Engineer: The target is a UPF0033 domain-containing protein from Bacteroidales: MITVDTCGTTAYSPLIPAIKAICEAPFGETLEIIMNHADAFQDLKEYLSEQSIGFREIYDGEQMTLQFTINEKF

The starting antibody Fv, numbered sequentially along each chain, is: VH: EVQLVQSGAEVKKPGASVKVSCKASGYTSIYNLMHWVRQAPGQGLEWIGYIIMIFRKPTYARKFQGRVTMTADTSTSTVYMELSSLRSEDTAVYYCARTESWDNLALLYWGQGTLVTVSS VL: DVQVTQSPSSLSASVGDRVTITCRSSQSLLDSQGKNMLSWYLHKPGKAPQLLIYEGSNRDSGVPDRFSGSGSGTDFTLTISSLQPEDFATYYCQQPSSLGATFGQGTKVEIK

Co-folded model of the target and the binder:
Amino acid sequence: MITVDTCGTTAYSPLIPAIKAICEAPFGETLEIIMNHADAFQDLKEYLSEQSIGFREIYDGEQMTLQFTINEKF
Amino acid sequence: EVQLVQSGAEVKKPGASVKVSCKASGYTSIYNLMHWVRQAPGQGLEWIGYIIMIFRKPTYARKFQGRVTMTADTSTSTVYMELSSLRSEDTAVYYCARTESWDNLALLYWGQGTLVTVSS
Amino acid sequence: DVQVTQSPSSLSASVGDRVTITCRSSQSLLDSQGKNMLSWYLHKPGKAPQLLIYEGSNRDSGVPDRFSGSGSGTDFTLTISSLQPEDFATYYCQQPSSLGATFGQGTKVEIK
Repeated sequence: MITVDTCGTTAYSPLIPAIKAICEAPFGETLEIIMNHADAFQDLKEYLSEQSIGFREIYDGEQMTLQFTINEKF
Repeated sequence: EVQLVQSGAEVKKPGASVKVSCKASGYTSIYNLMHWVRQAPGQGLEWIGYIIMIFRKPTYARKFQGRVTMTADTSTSTVYMELSSLRSEDTAVYYCARTESWDNLALLYWGQGTLVTVSS
Repeated sequence: DVQVTQSPSSLSASVGDRVTITCRSSQSLLDSQGKNMLSWYLHKPGKAPQLLIYEGSNRDSGVPDRFSGSGSGTDFTLTISSLQPEDFATYYCQQPSSLGATFGQGTKVEIK
């Protein structure tokens, strides 16, 4: 499992490191994306849904986490 | 090799809108940021905004908020920039530009430029 | 808002001269990974801008080694060690921000 913590992102959208992880992950790898920006978290969920990728949501205070597996690359 | 090809020159009247297209070729082009930058005659480079193509999510420079709309068609790897309520000072060469990779945000790839002329 | 300011606005030089252009940022451009998020571009009339230097000091592929970038944090320098005829152009520094690509006002390098 590859963990990407975007909560330290200050200059750019947290979607940028999330997309980087999705593009670079090996097929079959599980990703964990940790975010603290609700709009970006919602955008990532909508993207995964559009791609028919199942995901798990985990909430811990201000931190929101998505866990999912990449089985196909575009 | 990434190539960015823009639509042709436009002549518009004040108050009109213009829509410029930028078609990208190359693997993974939809996973990057596409920027729009302009240069008016005698002026420097001016950033307009970028779009995250895969999310179809734009970010606009404060100066252009309310007048610019950026959209993406991921099936054709094409980004569009529409500028409304045109004025003479919007006369410029408009460039699309793309980052090299997600961890290098420098603008490596540039379109050929599109001259937009706004005249009465 | 992060602003970048170039110096000088213009200069005149001869072929073979050493040219130095500076860029100052209103905030540090070091990211959390220790990268200096500043790029330099060359722009000639009628052509698209060309990337020269990324991350403060890294030359892009195919850029001659007479071009070098230096500096860190808020103060950056582009140096052309021996000016060539094709180097007469306008140079821009650029920093990323939440707004994308803030450019300096440009430095025009003209033939003396």

Analyst: All structures and binding outcomes here are predictions, with no experimental measurements behind them.

Engineer: Relative to the start, would light-chain D31Y be expected to raise or lower binding?

Analyst: Neither, most likely. Asp31 has no stable partner, whereas tyrosine lies against the target's Thr9, Thr10 and Ala11 loop. That added contact brings no clear benefit alone, so the start remains the running best.

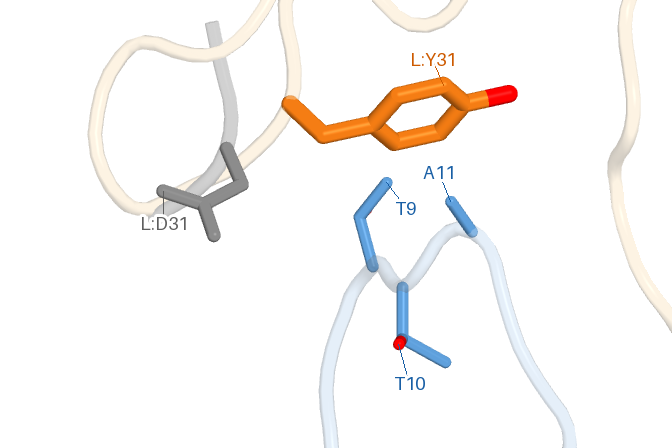
Light-chain D31Y beside target Thr9, Thr10 and Ala11, with the old side chain gray, the new one orange and target residues blue. Throughout, dashed lines are the polar contacts of just the one model drawn; the text follows the consensus of the predictions, so the two can differ.

Engineer: Say we engineer in heavy-chain I52Y/F55W. Gain, loss, or no real change?

Analyst: A predicted loss. Ile52 touches target Leu15, and Phe55 meets target Leu15, Ile19, Leu44 and Tyr47. Two larger side chains may crowd this hydrophobic patch, but the variant has no reliable pose to confirm that.

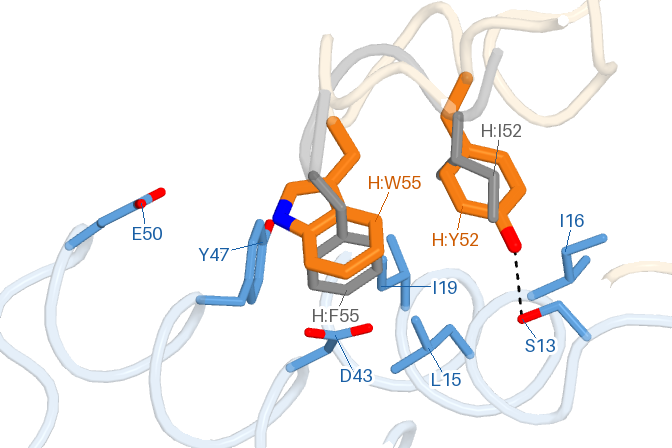
Heavy-chain I52Y/F55W near target Leu15, Ile16, Ile19 and Tyr47.

Engineer: What does heavy-chain F55T with light-chain D31Y do to the strength of the complex?

Analyst: It greatly strengthens the modelled complex, and this becomes the running best. Thr55 keeps only target Ile19 and Tyr47, while Tyr31 again covers the loop. The pose shifts: heavy-chain Lys57 moves its salt bridge from target Asp43 to Glu46, and light-chain Ser32 gains a hydrogen bond to the target's Thr9 backbone. Since D31Y alone is neutral, the smaller residue at 55 probably allows a better fit, perhaps in cooperation with the tyrosine.

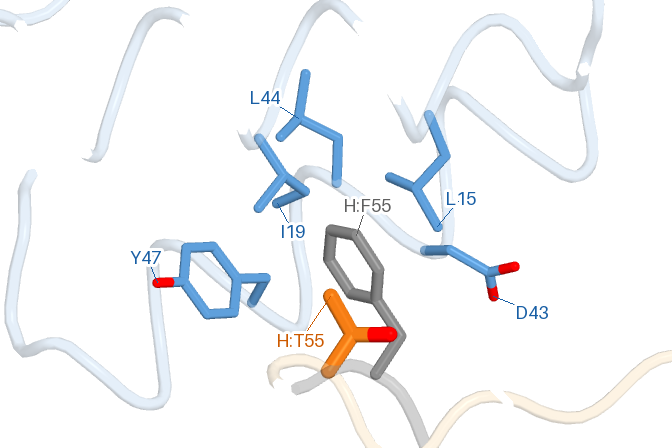
Heavy-chain F55T near target Leu15, Ile19, Leu44 and Tyr47.

Engineer: What is the predicted binding consequence of light-chain S97R?

Analyst: Decline. Ser97 hydrogen-bonds to the target's Ala11 backbone, while arginine finds no lasting partner. Light-chain Tyr31 and Ser32 also lose some loop contact, suggesting that the long side chain unsettles this region.

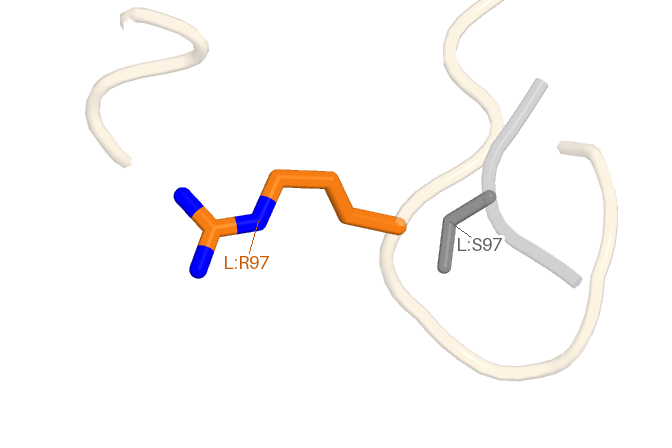
Light-chain S97R, with the old binder overlaid on the new pose and no target residue close enough to draw.

Engineer: Is binding preserved, improved, or reduced following light-chain Y31M/S32Q?

Analyst: Reduced, by prediction. Met31 keeps target Ala11 but gives up Thr9 and Thr10, and Gln32 loses serine's hydrogen bonds to the Thr9 backbone. Either mutation could be responsible.

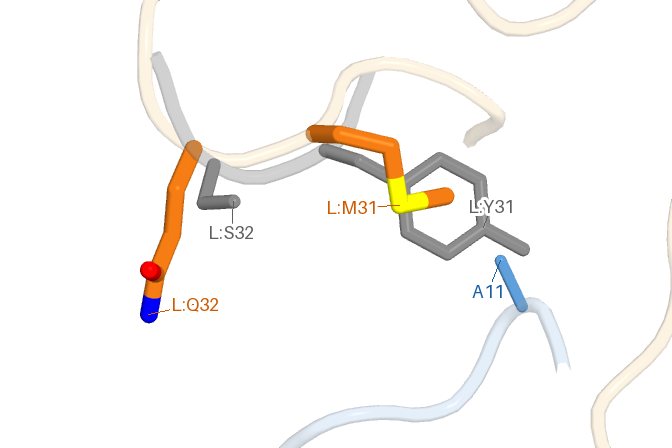
Light-chain Y31M/S32Q near target Ala11, with the old binder overlaid on the new pose.

Engineer: Does heavy-chain Y31D/L105W give better affinity than the running best has?

Analyst: No, poorer predicted affinity. Asp31 retains target Cys23 but loses tyrosine's contact with Lys20. Trp105 meets target Ala11 and Tyr12 as leucine does, yet the light chain loses contacts with Thr9. The bulky ring may disturb that loop, though neither mutation is isolated.

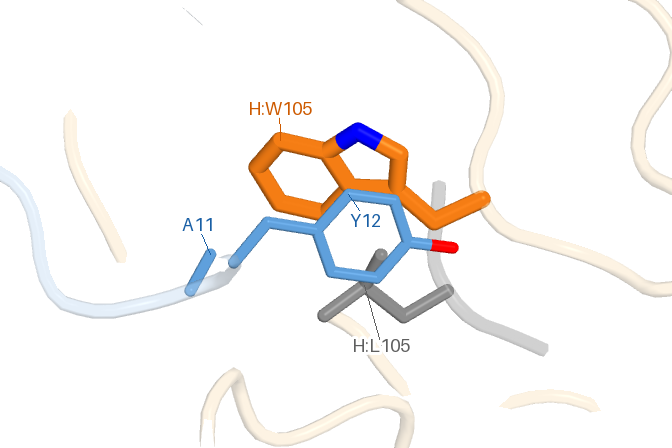
Heavy-chain L105W beside target Ala11 and Tyr12.

Engineer: Would heavy-chain W102L be expected to raise or lower binding?

Analyst: Raise it, most likely, so it joins the running best. In CDR-H3, Trp102 touches target Tyr12, Ile16 and Lys20, while leucine follows the helix along Ile16, Ile19 and Lys20. Light-chain Pro96 gains a backbone hydrogen bond with target Tyr12, so the smaller side chain may let that loop settle.

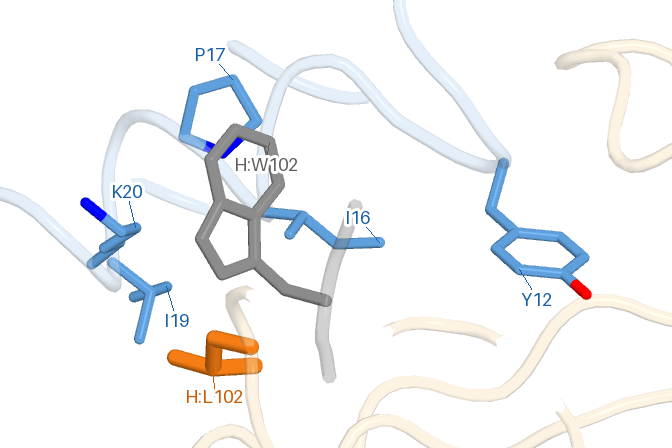
Heavy-chain W102L near target Tyr12, Ile16, Ile19 and Lys20.

Engineer: Say we introduce heavy-chain L33I/K57Y. Gain, loss, or no real change?

Analyst: A large predicted loss. Ile33 keeps target Ile16 but loses Tyr12. Tyr57 stays against target Asp43 and reaches Tyr47, hydrogen-bonding to its backbone, but forfeits the Glu46 salt bridge. Heavy-chain Tyr50 also loses its bond to the target's Tyr12 backbone.

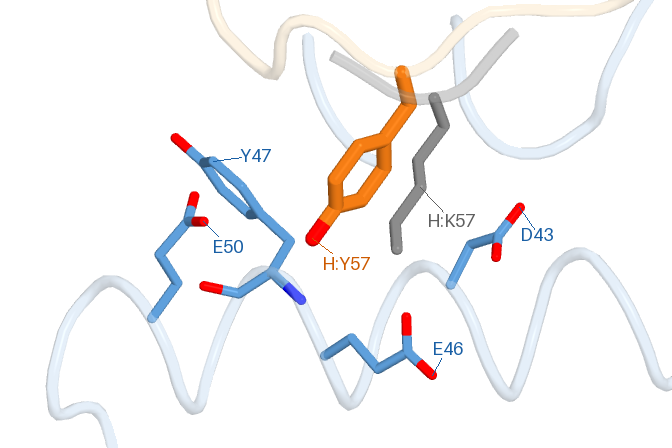
Heavy-chain K57Y near target Asp43, Glu46, Tyr47 and Glu50.

Engineer: What does light-chain P96V/S98N do to the strength of the complex?

Analyst: It sharply weakens the modelled complex. Pro96, in CDR-L3, rests against target Ala11 and Tyr12 and bonds to the latter's backbone, whereas valine only grazes Ala11. Asn98 turns serine's faint contact into backbone hydrogen bonds with target Thr10 and Ala11, apparently too little to compensate.

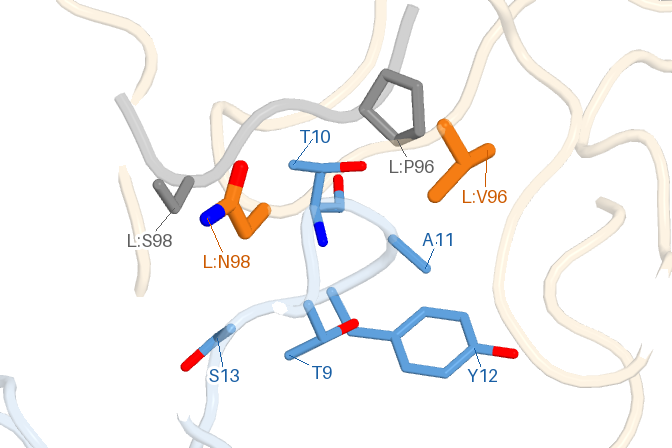
Light-chain P96V/S98N along the target from Thr9 to Ser13.

Engineer: Give me a verdict on the predicted effect of heavy-chain L102F with light-chain P96V.

Analyst: Decline. Phe102 meets the same helix residues as leucine. Val96 still touches target Ala11 and Tyr12, but Tyr12 loses its hydrogen bonds with that position, light-chain Gln94 and heavy-chain Tyr50. A new one from heavy-chain His35 seems not to make up for them.

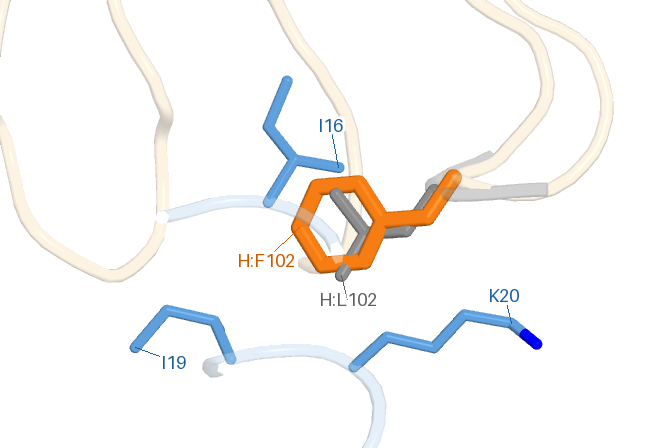
Heavy-chain L102F beside target Ile16, Ile19 and Lys20.

Engineer: Is binding preserved, improved, or reduced by heavy-chain K57Y alone?

Analyst: Greatly reduced, by prediction, even without L33I. Lysine lies against target Asp43 and pairs with Glu46. Removing its charge beside this acidic helix is a plausible cause, though the new pose is too uncertain to interpret.

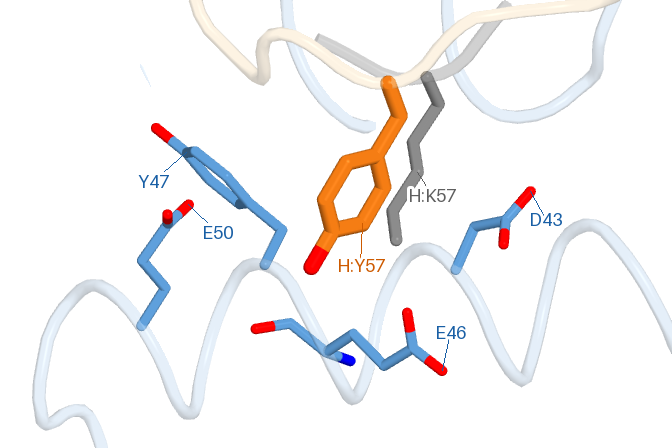
Heavy-chain K57Y with target Asp43, Glu46, Tyr47 and Glu50.

Engineer: Does light-chain P96V alone give better affinity than the running best has?

Analyst: No, far poorer computed affinity. Valine loses target Tyr12 and only brushes Ala11, while heavy-chain Tyr50 and light-chain Tyr31 and Ser32 lose loop contacts too. Every variant carrying P96V falls behind, suggesting that proline's rigid ring shapes CDR-L3 to receive the target loop.

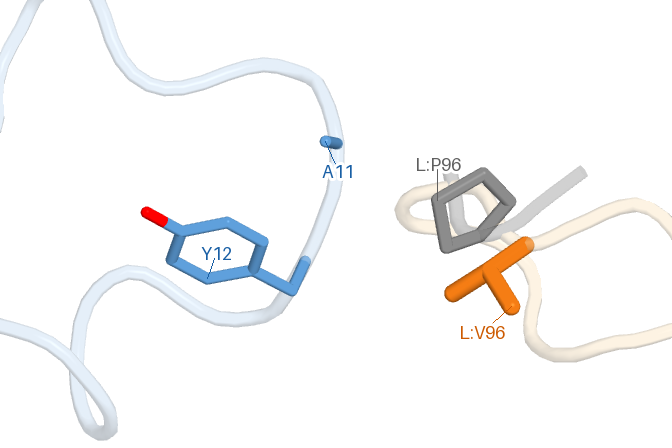
Light-chain P96V beside target Ala11 and Tyr12.

Engineer: Would heavy-chain L107V be expected to raise or lower binding?

Analyst: Raise it, most likely, and it is carried into the running best. Both leucine and valine only skim target Tyr12. Elsewhere, heavy-chain Ile54 gains contact with target Ile19, while some packing on Lys20 and Tyr12 is lost. The contacts do not clearly explain the gain.

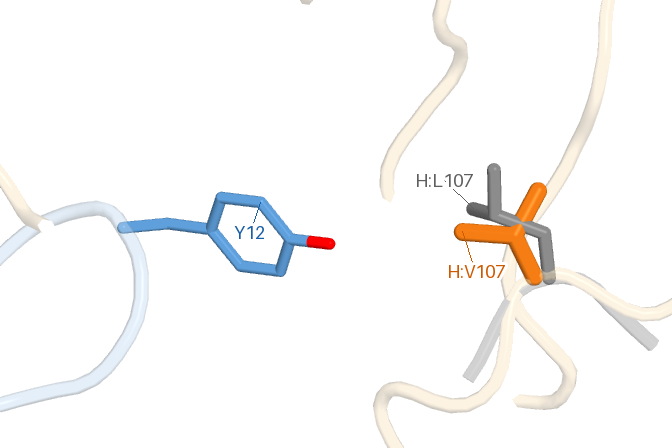
Heavy-chain L107V near target Tyr12.

Engineer: Say we make heavy-chain T55I/K57R. Gain, loss, or no real change?

Analyst: A large predicted loss. Ile55 adds target Leu15 to threonine's contacts. Arg57 loses target Leu15 and Glu46 and bridges to Asp43 instead. This resembles the starting arrangement, so the pair may undo the favorable shift despite keeping the positive charge.

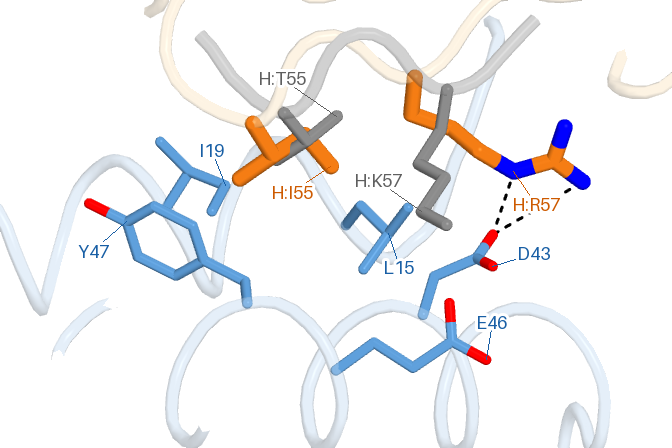
Heavy-chain T55I/K57R near target Leu15, Ile19, Asp43, Glu46 and Tyr47.

Engineer: What does heavy-chain Y31K do to the strength of the complex?

Analyst: Nothing notable is predicted, so tyrosine stays. Both residues touch target Cys23, which suggests that this contact needs no aromatic ring.

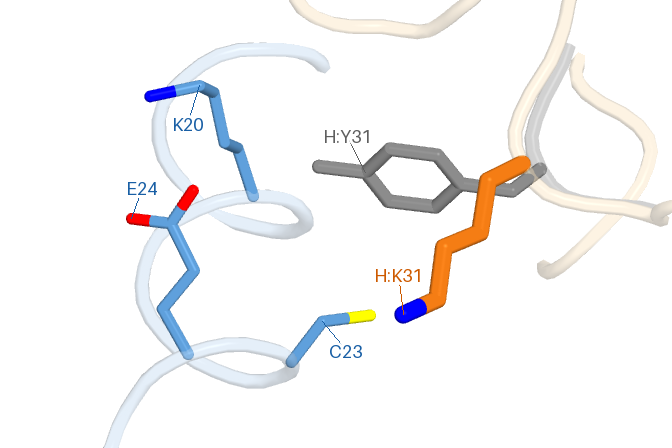
Heavy-chain Y31K near target Lys20, Cys23 and Glu24.

Engineer: What is the predicted consequence of heavy-chain L105I?

Analyst: Decline, and a steep one. Both residues touch target Tyr12, but with isoleucine that tyrosine loses its packing against heavy-chain His35 and its hydrogen bond with light-chain Gln94. Branching nearer the backbone may distort the pocket.

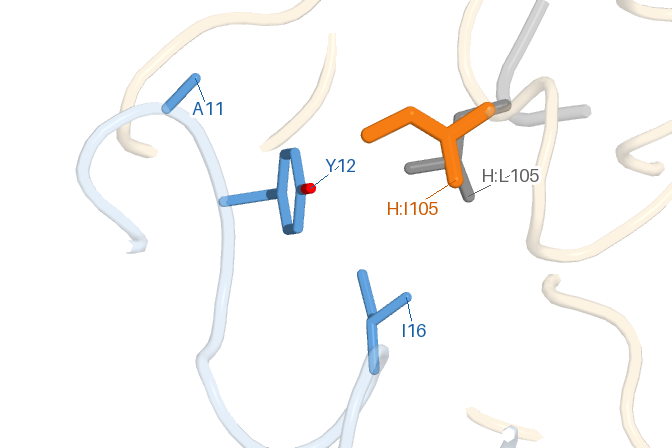
Heavy-chain L105I near target Ala11, Tyr12 and Ile16.

Engineer: Which variant ranks best overall?

Analyst: The one with heavy-chain F55T/W102L/L107V and light-chain D31Y, predicted to bind far better than the start: VH: EVQLVQSGAEVKKPGASVKVSCKASGYTSIYNLMHWVRQAPGQGLEWIGYIIMITRKPTYARKFQGRVTMTADTSTSTVYMELSSLRSEDTAVYYCARTESLDNLAVLYWGQGTLVTVSS VL: DVQVTQSPSSLSASVGDRVTITCRSSQSLLYSQGKNMLSWYLHKPGKAPQLLIYEGSNRDSGVPDRFSGSGSGTDFTLTISSLQPEDFATYYCQQPSSLGATFGQGTKVEIK

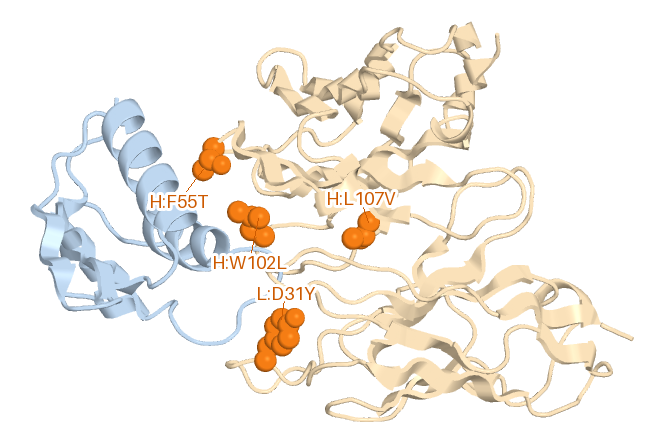
The whole final complex, with the target pale blue, the binder pale orange and side chains that differ from the start as orange spheres.

Engineer: What does this target want from a binder?

Analyst: The predictions favor a closely fitted pocket for target Tyr12, lined by heavy-chain Leu33, His35, Tyr50 and Leu105 and light-chain Gln94 and Pro96. Light-chain Tyr31 and Ser32 hold the adjoining loop through packing and hydrogen bonds to its backbone.

Against the helices, they favor modest side chains: heavy-chain Ile52, Ile54, Thr55 and Leu102 cover target Leu15, Ile16, Ile19 and Tyr47. Heavy-chain Lys57, Arg56 and Asp103 supply opposite charges for target Glu46, Glu50 and Lys20, respectively. Valine is preferred to leucine at heavy-chain 107, and heavy-chain 31 tolerates lysine.

The clearest predicted liabilities are heavy-chain K57Y and L105I and light-chain P96V and S97R. Larger residues at heavy-chain 55 also look unfavorable, though that evidence comes only from paired mutations.